Scientist: This site on the bacterial ATP-dependent Clp protease proteolytic subunit mixes oily side chains with charged and polar groups, across both helices and loops. How does a binder cover the oily parts without leaving the polar ones short of partners?

The target sequence is: MEDCYLRVMAVLSCESIDAILKKVDEWFAEGCNCIHLMISTPGGSVANGISLANYLRGIPIEVNTYNFGAVDSMGVAVFCAGTRRFCTPQSRFLIHPICLSLLDNQSIDEQFLARKTREIEVDTRNVAGIISERTSMSINEIINAMRYETIFDAQEALKYGLVDEIRPVFIPQNARLYTIYSDCSAKEHFPKTKE

The starting minibinder, 79 residues long, is: SKEAIEEFKEAAFTLVITIRTNLQGLLQYVERKAKKSSGSNKKKNKKEIKKLRKLVAKIIKKTEEKAREQLEKVEEEAN

Predicted starting complex, target first:
């Protein structure tokens, strides 16, 4: 059974997360031994990011996550779903507050404002919880780090437990590598050699 | 512990700030969109923005009161 390599350099949108799930499910069905998820992302959808993080932690296949550039916002929560977590020496993490997204045709009344307020509270605590479970930081410490838009370099990520090890990217010559691009198009780079 | 209480207080304050910043950003977005309107829509938009600003202030006040009540409970448990 082979290890499988997934590279993602995209916003975490419905489209990119759906593409990730489809490839993970395909490799799980094919009996992939371990998924190496290489991530560089500015973040994206909170709800979908939490769903992806929970799914990756629950699926009965080892998923290891790699920050090979910049992992921001919801990307940090998805990254923390990795059983083993790695970053390159030239990488960073950014933790910042939950930000509302608005639609042009949104009706804004008291009920809408109250709902959005509650969503921010719940999402902030849930995201902080996901990160806290994998680090030496409490939920409250993570919430406070969000306020200050805290950046962790590779050494700080190691110190606080965001990563288990700092290492350069290594992809074996005959590895299965699949990429999801920023426009959510996808490419398999190396053909399967054997089954 | 004193450190745990201070972390809780700072986190509660951070949540209030996060909510306030998001709601104020929403106001700014609506105000910018309204400035691009003209004619009779300009006067209607001014009334709607004033109403929205009042609603946002109300929600922020409720959020601050909720945080203060939670902090009071934590301080009572420390006694």
């Amino acid at each position: 059974m082979e290890d499988c390599y997934l590279r993602v350099m995209a916003v975490l949108s419905c489209e990119s997360i759906d593409a990730i799930l489809k490839k993970v499910d395909e490799w799980f069905a094919e009996g992939c031994n371990c998924i190496h998820l290489m991530i560089s992302t500015p973040g994206g959808s909170v709800a979908n990011g939490i769903s992806l993080a929970n799914y990756l932690r629950g699926i009965p296949i080892e998923v290891n996550t790699y920050n090979f550039g910049a992992v921001d916002s919801m990307g940090v929560a998805v990254f923390c779903a990795g059983t083993r977590r790695f970053c390159t020496p030239q990488s960073r993490f950014l933790i910042h507050p939950i930000c509302l997204s608005l639609l042009d045709n949104q009706s804004i009344d008291e009920q809408f404002l109250a709902r959005k307020t509650r969503e921010i509270e719940v999402d902030t605590r849930n995201v902080a919880g996901i990160i806290s479970e994998r680090t030496s930081m409490s939920i409250n410490e993570i919430i406070n780090a969000m306020r200050y838009e805290t950046i962790f370099d590779a050494q700080e990520a190691l110190k606080y437990g965001l990563v288990d090890e700092i290492r350069p990217v290594f992809i074996p010559q005959n590895a299965r590598l699949y990429t999801i691009y920023s426009d959510c198009s996808a490419k398999e780079h190396f053909p399967k050699t054997k089954e | 512990s004193k450190e745990a209480i201070e972390e809780f207080k700072e986190a509660a304050f951070t949540l209030v700030i996060t909510i306030r910043t998001n709601l104020q950003g929403l106001l700014q977005y609506v105000e910018r969109k309204a400035k691009k309107s003209s004619g009779s829509n300009k006067k209607k938009n001014k009334k709607e923005i004033k109403k929205l600003r009042k609603l946002v202030a109300k929600i922020i006040k409720k959020t601050e009161e909720k945080a203060r009540e939670q902090l009071e409970k934590v301080e009572e448990e420390a006694n």

Colleague: Every structure and binding outcome here is computed from models of the complex, and none is measured. At the start, binder helix 1 runs from target N144 and R147, past I120, to the loop around L100 and L102. Helix 2 lies along the target from I108 to E121. Each variant is built on the running best, initially this design.

Scientist: Is binding preserved, improved or reduced following I17->G?

Colleague: It is predicted to be preserved. Binder I17, in helix 1, rests against target R147, and glycine gives up that contact. Elsewhere, binder K33 gains a salt bridge to target D104, so the loss may be either minor or offset. The starting design remains the running best.

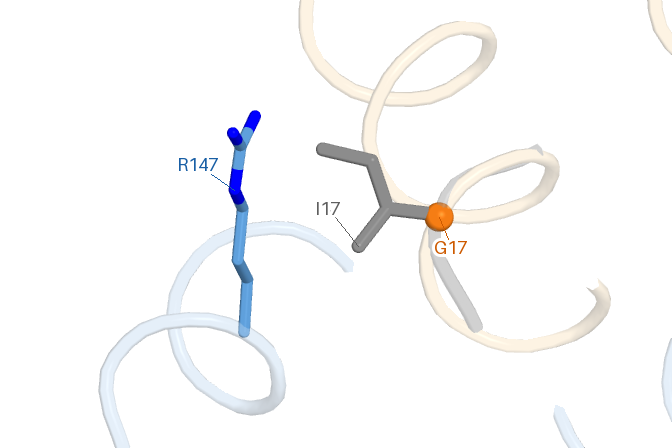
I17->G is shown by target R147, with the old side chain gray, the new one orange and the target residue blue. Throughout, dashed lines are the polar contacts of just the one model drawn; the text counts only contacts that most of the models share.

Scientist: If the binder carried I19->S/N22->E, would binding get stronger?

Colleague: No, it is predicted to weaken greatly. In helix 1, I19 sits against target T117 and I120, while binder N22 hydrogen-bonds to the backbone of target I98 and L100. The variant cannot be placed reliably, so its contacts are unknown. Serine offers less oily surface, and glutamate brings a charge without the amide's hydrogen-bond donor. Either could be responsible, and neither is kept.

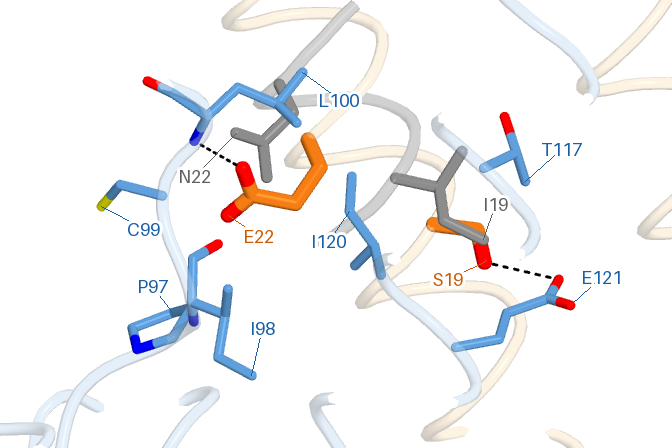
I19->S/N22->E is shown with target I98, L100, T117 and I120.

Scientist: Does L23->F give better affinity than the running best has?

Colleague: Yes, better predicted affinity. Binder L23, in helix 1, only grazes target L113 and T117. Phenylalanine settles against both and also reaches target L100 and K116. The broad ring probably fills space that leucine leaves open, among the target's leucines and the hydrocarbon stem of its lysine. This becomes the running best.

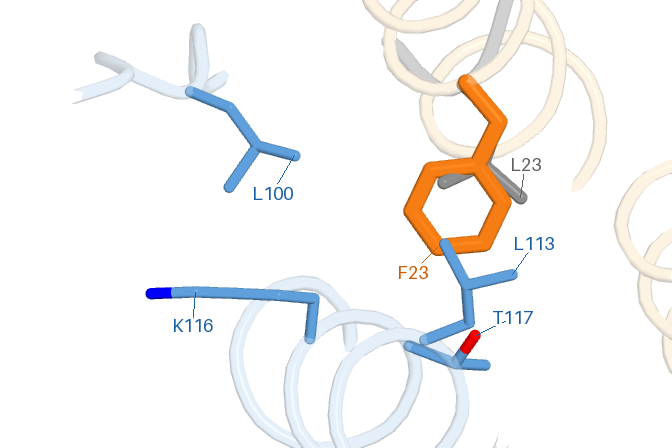
L23->F is shown with target L100, L113, K116 and T117.

Scientist: Might the N22->L/I59->V variant be expected to bind more poorly?

Colleague: Yes, far poorer binding is expected. Leucine cannot make binder N22's side-chain hydrogen bonds to the target backbone, and it only brushes nearby residues. In helix 2, V59 keeps the contact with target L113 and adds T117. The whole binder also shifts, rearranging contacts near target N140. The lost hydrogen bonds are a plausible cause, though the edits are not separated. Both are dropped.

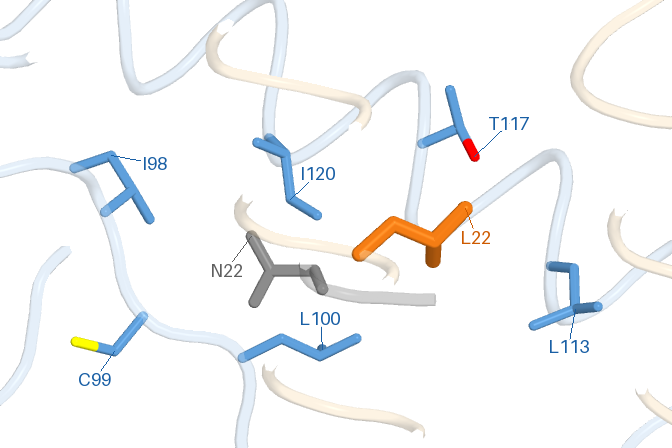
N22->L is shown with target I98, C99, L100 and I120.

Scientist: Suppose E10->D/L55->M is introduced. What happens to binding?

Colleague: Predicted binding stays put. Binder E10, in helix 1, lies against target N144 and hydrogen-bonds to Y148. The shorter aspartate loses that bond and hardly reaches N144. In helix 2, methionine covers target D109 and E110 as leucine does. Binder F23 also loses touch with target T117, with no evident net cost. The running best is unchanged.

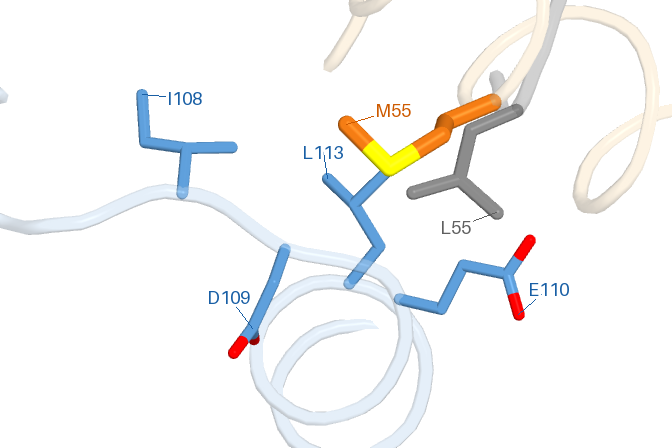
L55->M is shown with target I108, D109, E110 and L113.

Scientist: After S37->A, does the binder attach better than before?

Colleague: No, about as before in the model. Binder position 37 lies in a loop, where neither serine nor alanine makes lasting contact with the target, so the hydroxyl has no apparent role in binding. The edit is not kept.

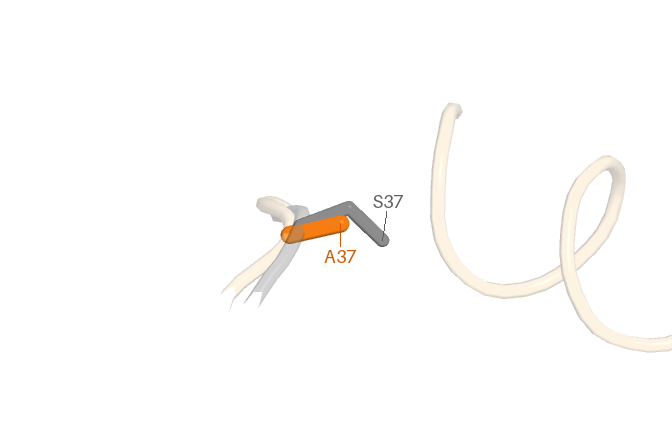
S37->A is shown with no target residue close enough to draw.

Scientist: With F23 now in the binder, is binding preserved, improved or reduced by I17->G?

Colleague: Preserved again, by prediction. Contact with target R147 dwindles to a graze, while binder T21 gains a hydrogen bond to that arginine. Binder A11 loses its backbone hydrogen bond to target N144. The isoleucine looks dispensable in both backgrounds, but removing it gains nothing, so it stays.

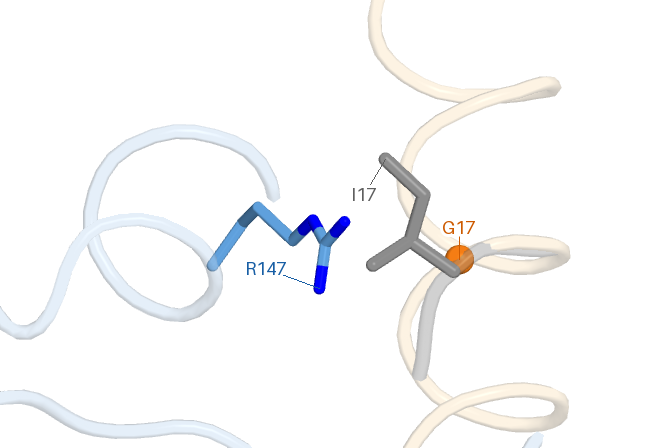
I17->G is shown beside target R147.

Scientist: Would binding get stronger with L26->M/K33->T?

Colleague: No, it is expected to stay about the same. In helix 1, M26 keeps leucine's contacts with target L102 and I108 and adds L113. Binder K33 only skims target D104 and N105, and threonine has no steady partner. An added contact need not bring a net gain, and neither edit is carried forward.

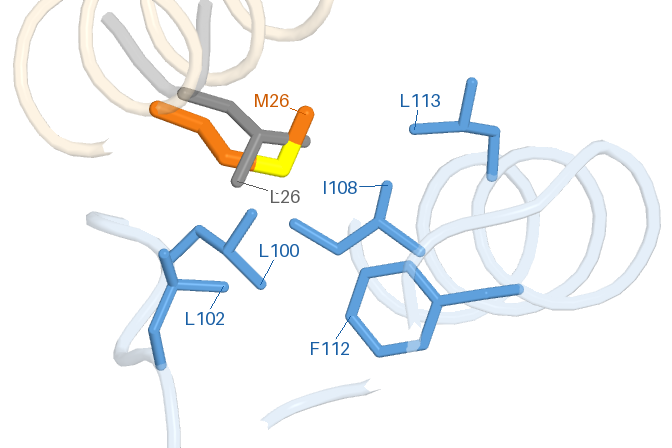
L26->M is shown with target L102, I108 and L113.

Scientist: Does K66->R improve on the affinity of the running best?

Colleague: No, computed affinity is about equal. Either side chain reaches from helix 2 to form a salt bridge with target E121. Arginine also avoids lysine's close approach to the positive target R118, but that brings no clear benefit. The binder keeps K66.

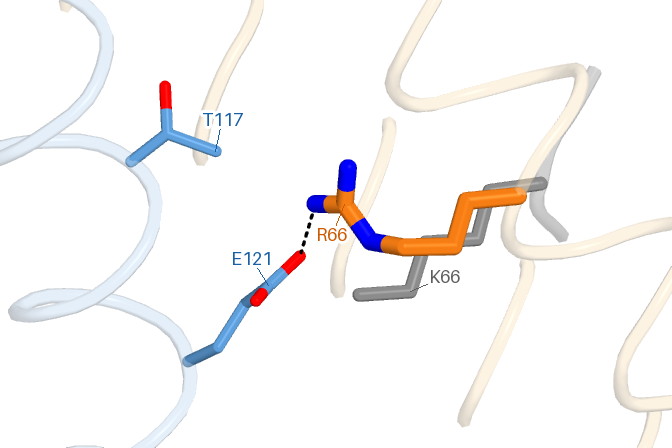
K66->R is shown with target T117 and E121.

Scientist: Might F8->L/E10->T bind more poorly?

Colleague: No, predicted binding is similar. Early in helix 1, both phenylalanine and leucine scarcely meet target N140. Binder T10 still leans on target N144 but lacks glutamate's hydrogen bond to Y148, and binder A11 loses its backbone bond to N144. These bonds seem to contribute little, perhaps because water can replace them. The running best stands.

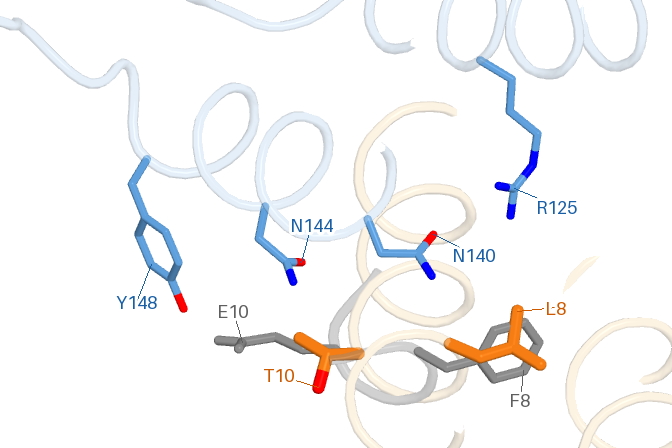
F8->L/E10->T is shown with target R125, N140, N144 and Y148.

Scientist: What happens to binding if I19->M goes in?

Colleague: Predicted binding decreases. In helix 1, both side chains lie against target T117, I120 and E121, so the local contacts don't explain the drop. Farther off, binder E7 loses a hydrogen bond to target S138. Branched isoleucine may simply fit better than flexible methionine, and it is retained.

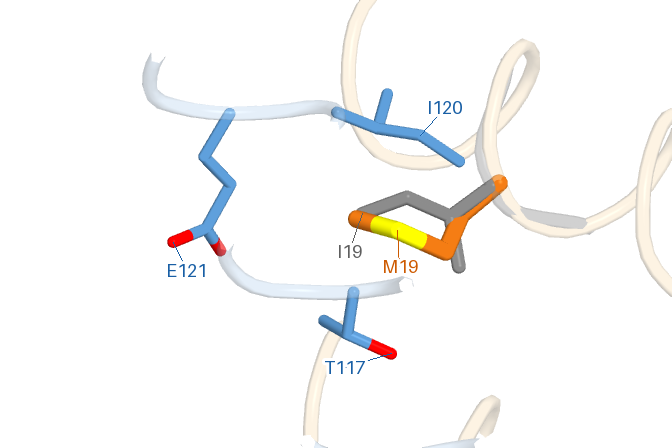
I19->M is shown with target T117, I120 and E121.

Scientist: Does the binder attach better after L15->F/L55->M?

Colleague: No, it is modelled to attach about as before. In helix 1, L15 rests on target T124, whereas phenylalanine meets target I120 and E121 instead. Binder M55 again matches leucine's contacts with target D109 and E110. The larger ring seems to trade one patch of surface for another, and neither edit is adopted.

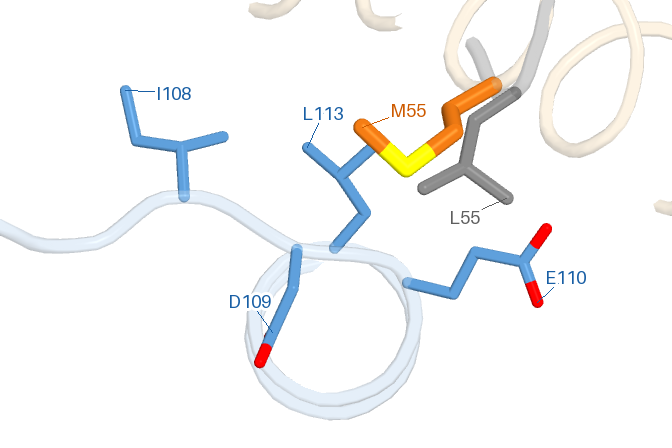
L55->M is shown beside target I108, D109, E110 and L113.

Scientist: Is binding preserved, improved or reduced following N22->Q?

Colleague: Predicted binding is preserved. Glutamine keeps the hydrogen bond to the target backbone at L100, loses the one at I98, and nestles against target C99, L100 and I120. Binder L26 also gains contact with target L100. Set beside the variants carrying glutamate or leucine here, this suggests that the loop favors a neutral amide, of either length. The binder keeps N22.

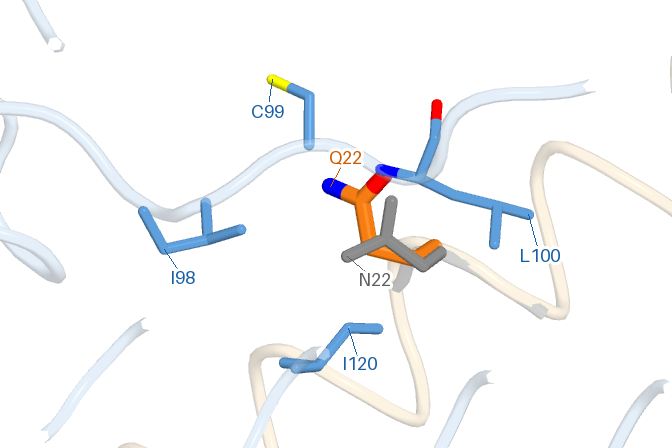
N22->Q is shown with target I98, C99, L100 and I120.

Scientist: If the binder carried E10->P, would binding get stronger?

Colleague: No, computed binding stays about the same. Proline loses the hydrogen bond to target Y148 and makes only glancing contact with N144. It often disrupts helices because it lacks a backbone NH, yet no penalty appears here. As with aspartate and threonine, the bond to Y148 looks optional. The running best keeps E10.

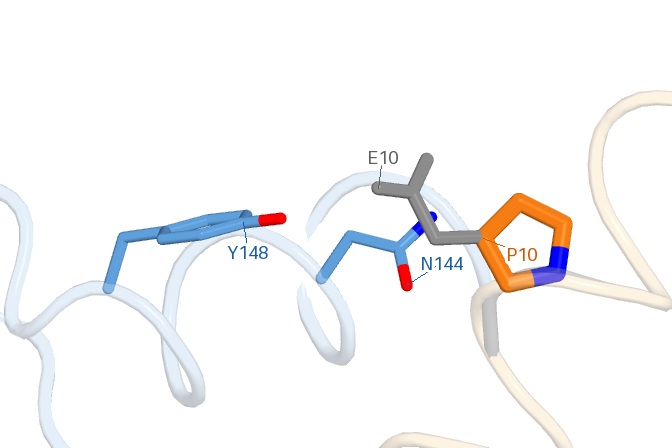
E10->P is shown with target N144 and Y148.

Scientist: Does I17->M/Y29->R give better affinity than the running best has?

Colleague: No, predicted affinity is about equal. Binder M17 lets go of target R147. Farther along helix 1, Y29 lies against target L102 and hydrogen-bonds to D104. Arginine keeps the L102 contact, bonds to that residue's backbone and forms a salt bridge with D104. The charges are complementary, but the cost of drawing them out of water may cancel the benefit. Neither edit is kept.

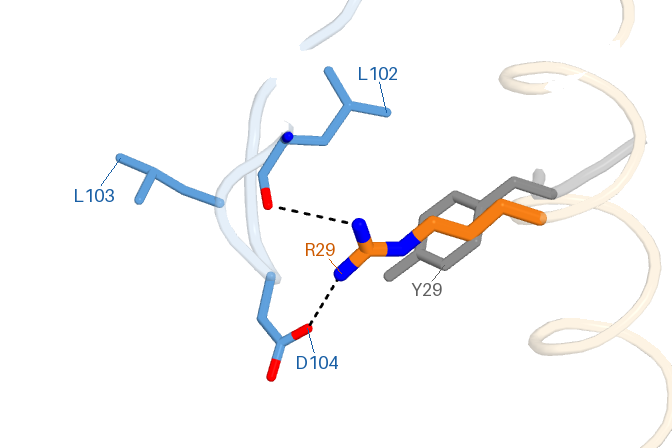
Y29->R is shown with target L102, L103 and D104.

Scientist: Might the F23->S variant be expected to bind more poorly?

Colleague: Yes, much poorer binding is expected. The ring spans target L100, L113, K116 and T117, whereas small, polar serine holds on to none of them. Binder L26 picks up target L100 and binder I59 picks up T117, but apparently neither makes up for the loss. Predicted binding rises from serine to leucine to phenylalanine, which suggests that this spot rewards nonpolar bulk. F23 stays.

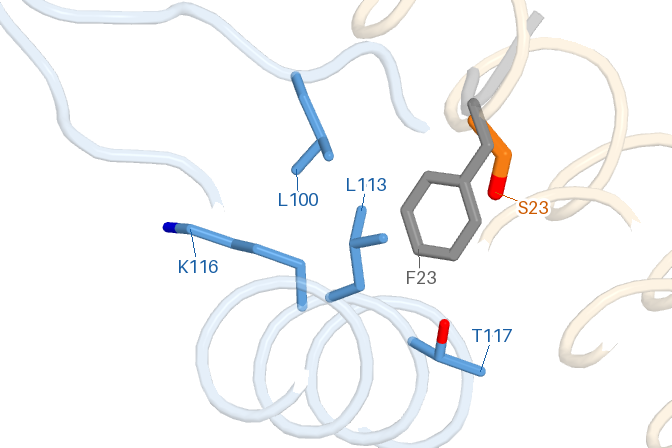
F23->S is shown with target L100, L113, K116 and T117.

Scientist: Suppose T21->D/T63->L is introduced. What happens to binding?

Colleague: Predicted binding increases. At position 21 in helix 1, neither residue has a lasting partner on the target. In helix 2, T63 only brushes target T117 and E121, while leucine sits against T117. Elsewhere, binder E7 swaps its hydrogen bond with target S138 for a backbone bond to N144, binder L55 leaves target D109, and binder K66 is no longer close to target R118. Better nonpolar cover of T117 is a plausible reason, but neither edit is tested alone. Both enter the running best.

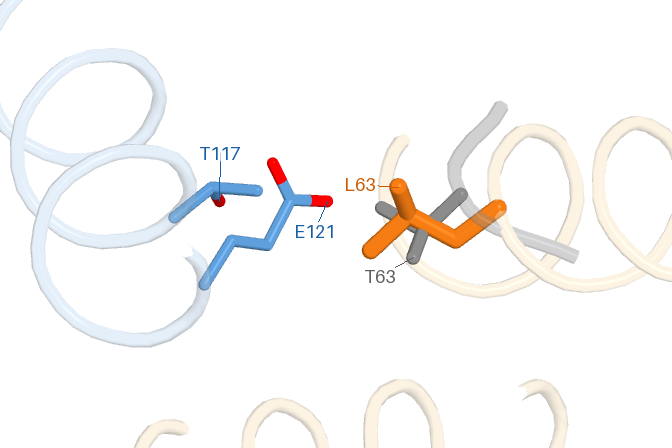
T63->L is shown with target T117 and E121.

Scientist: After E7->D, does the binder attach better than before?

Colleague: No, it is predicted to attach about as before. Near the start of helix 1, aspartate keeps the backbone hydrogen bond to target N144 but no longer lies against target E141. Its negative charge remains close to that glutamate, so shortening the side chain probably leaves any repulsion in place. The binder keeps E7.

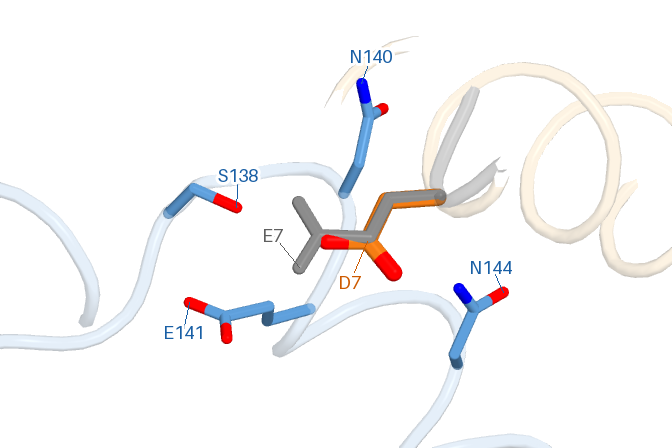
E7->D is shown with target S138, N140, E141 and N144.

Scientist: Which design is best overall?

Colleague: The one carrying L23->F/T21->D/T63->L. It is predicted to bind better than the start, and its interface is modelled with confidence.

Its sequence is: SKEAIEEFKEAAFTLVITIRDNFQGLLQYVERKAKKSSGSNKKKNKKEIKKLRKLVAKIIKKLEEKAREQLEKVEEEAN

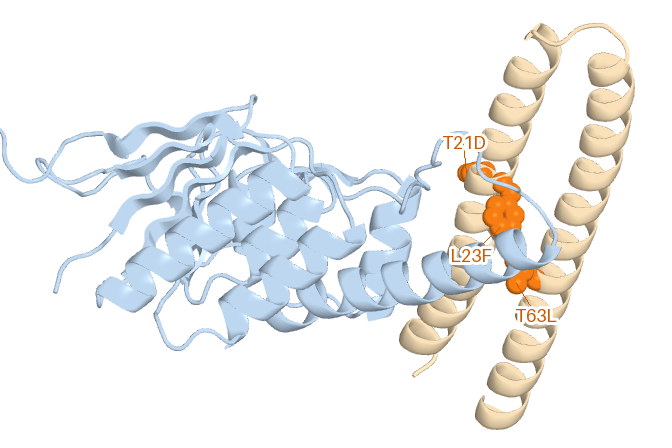
The final complex is shown with the target pale blue, the binder pale orange and the side chains from L23->F/T21->D/T63->L as orange spheres.

Scientist: So what does this target want from a binder?

Colleague: The predictions favor an interface centred on binder positions 19, 22 and 23. Position 23 does best with a large nonpolar ring against target L100, L113, K116 and T117. Position 19 favors isoleucine against target I120, even over methionine. Position 22 appears to need an amide, asparagine or glutamine, that bonds to the target backbone at L100. Around these, binder L26, L52, L55, I59 and L63 supply nonpolar cover, though the predicted gain with L63 cannot be separated from D21.

The predictions argue against serine at binder position 23 and, less directly because those edits come in pairs, against serine at 19 and glutamate or leucine at 22. Binder positions 10 and 17 tolerate varied side chains, and the variants that add a salt bridge to target D104 show no net gain. What the models favor most is a close nonpolar fit in the middle of the site, with a hydrogen-bonding partner for the target backbone beside it.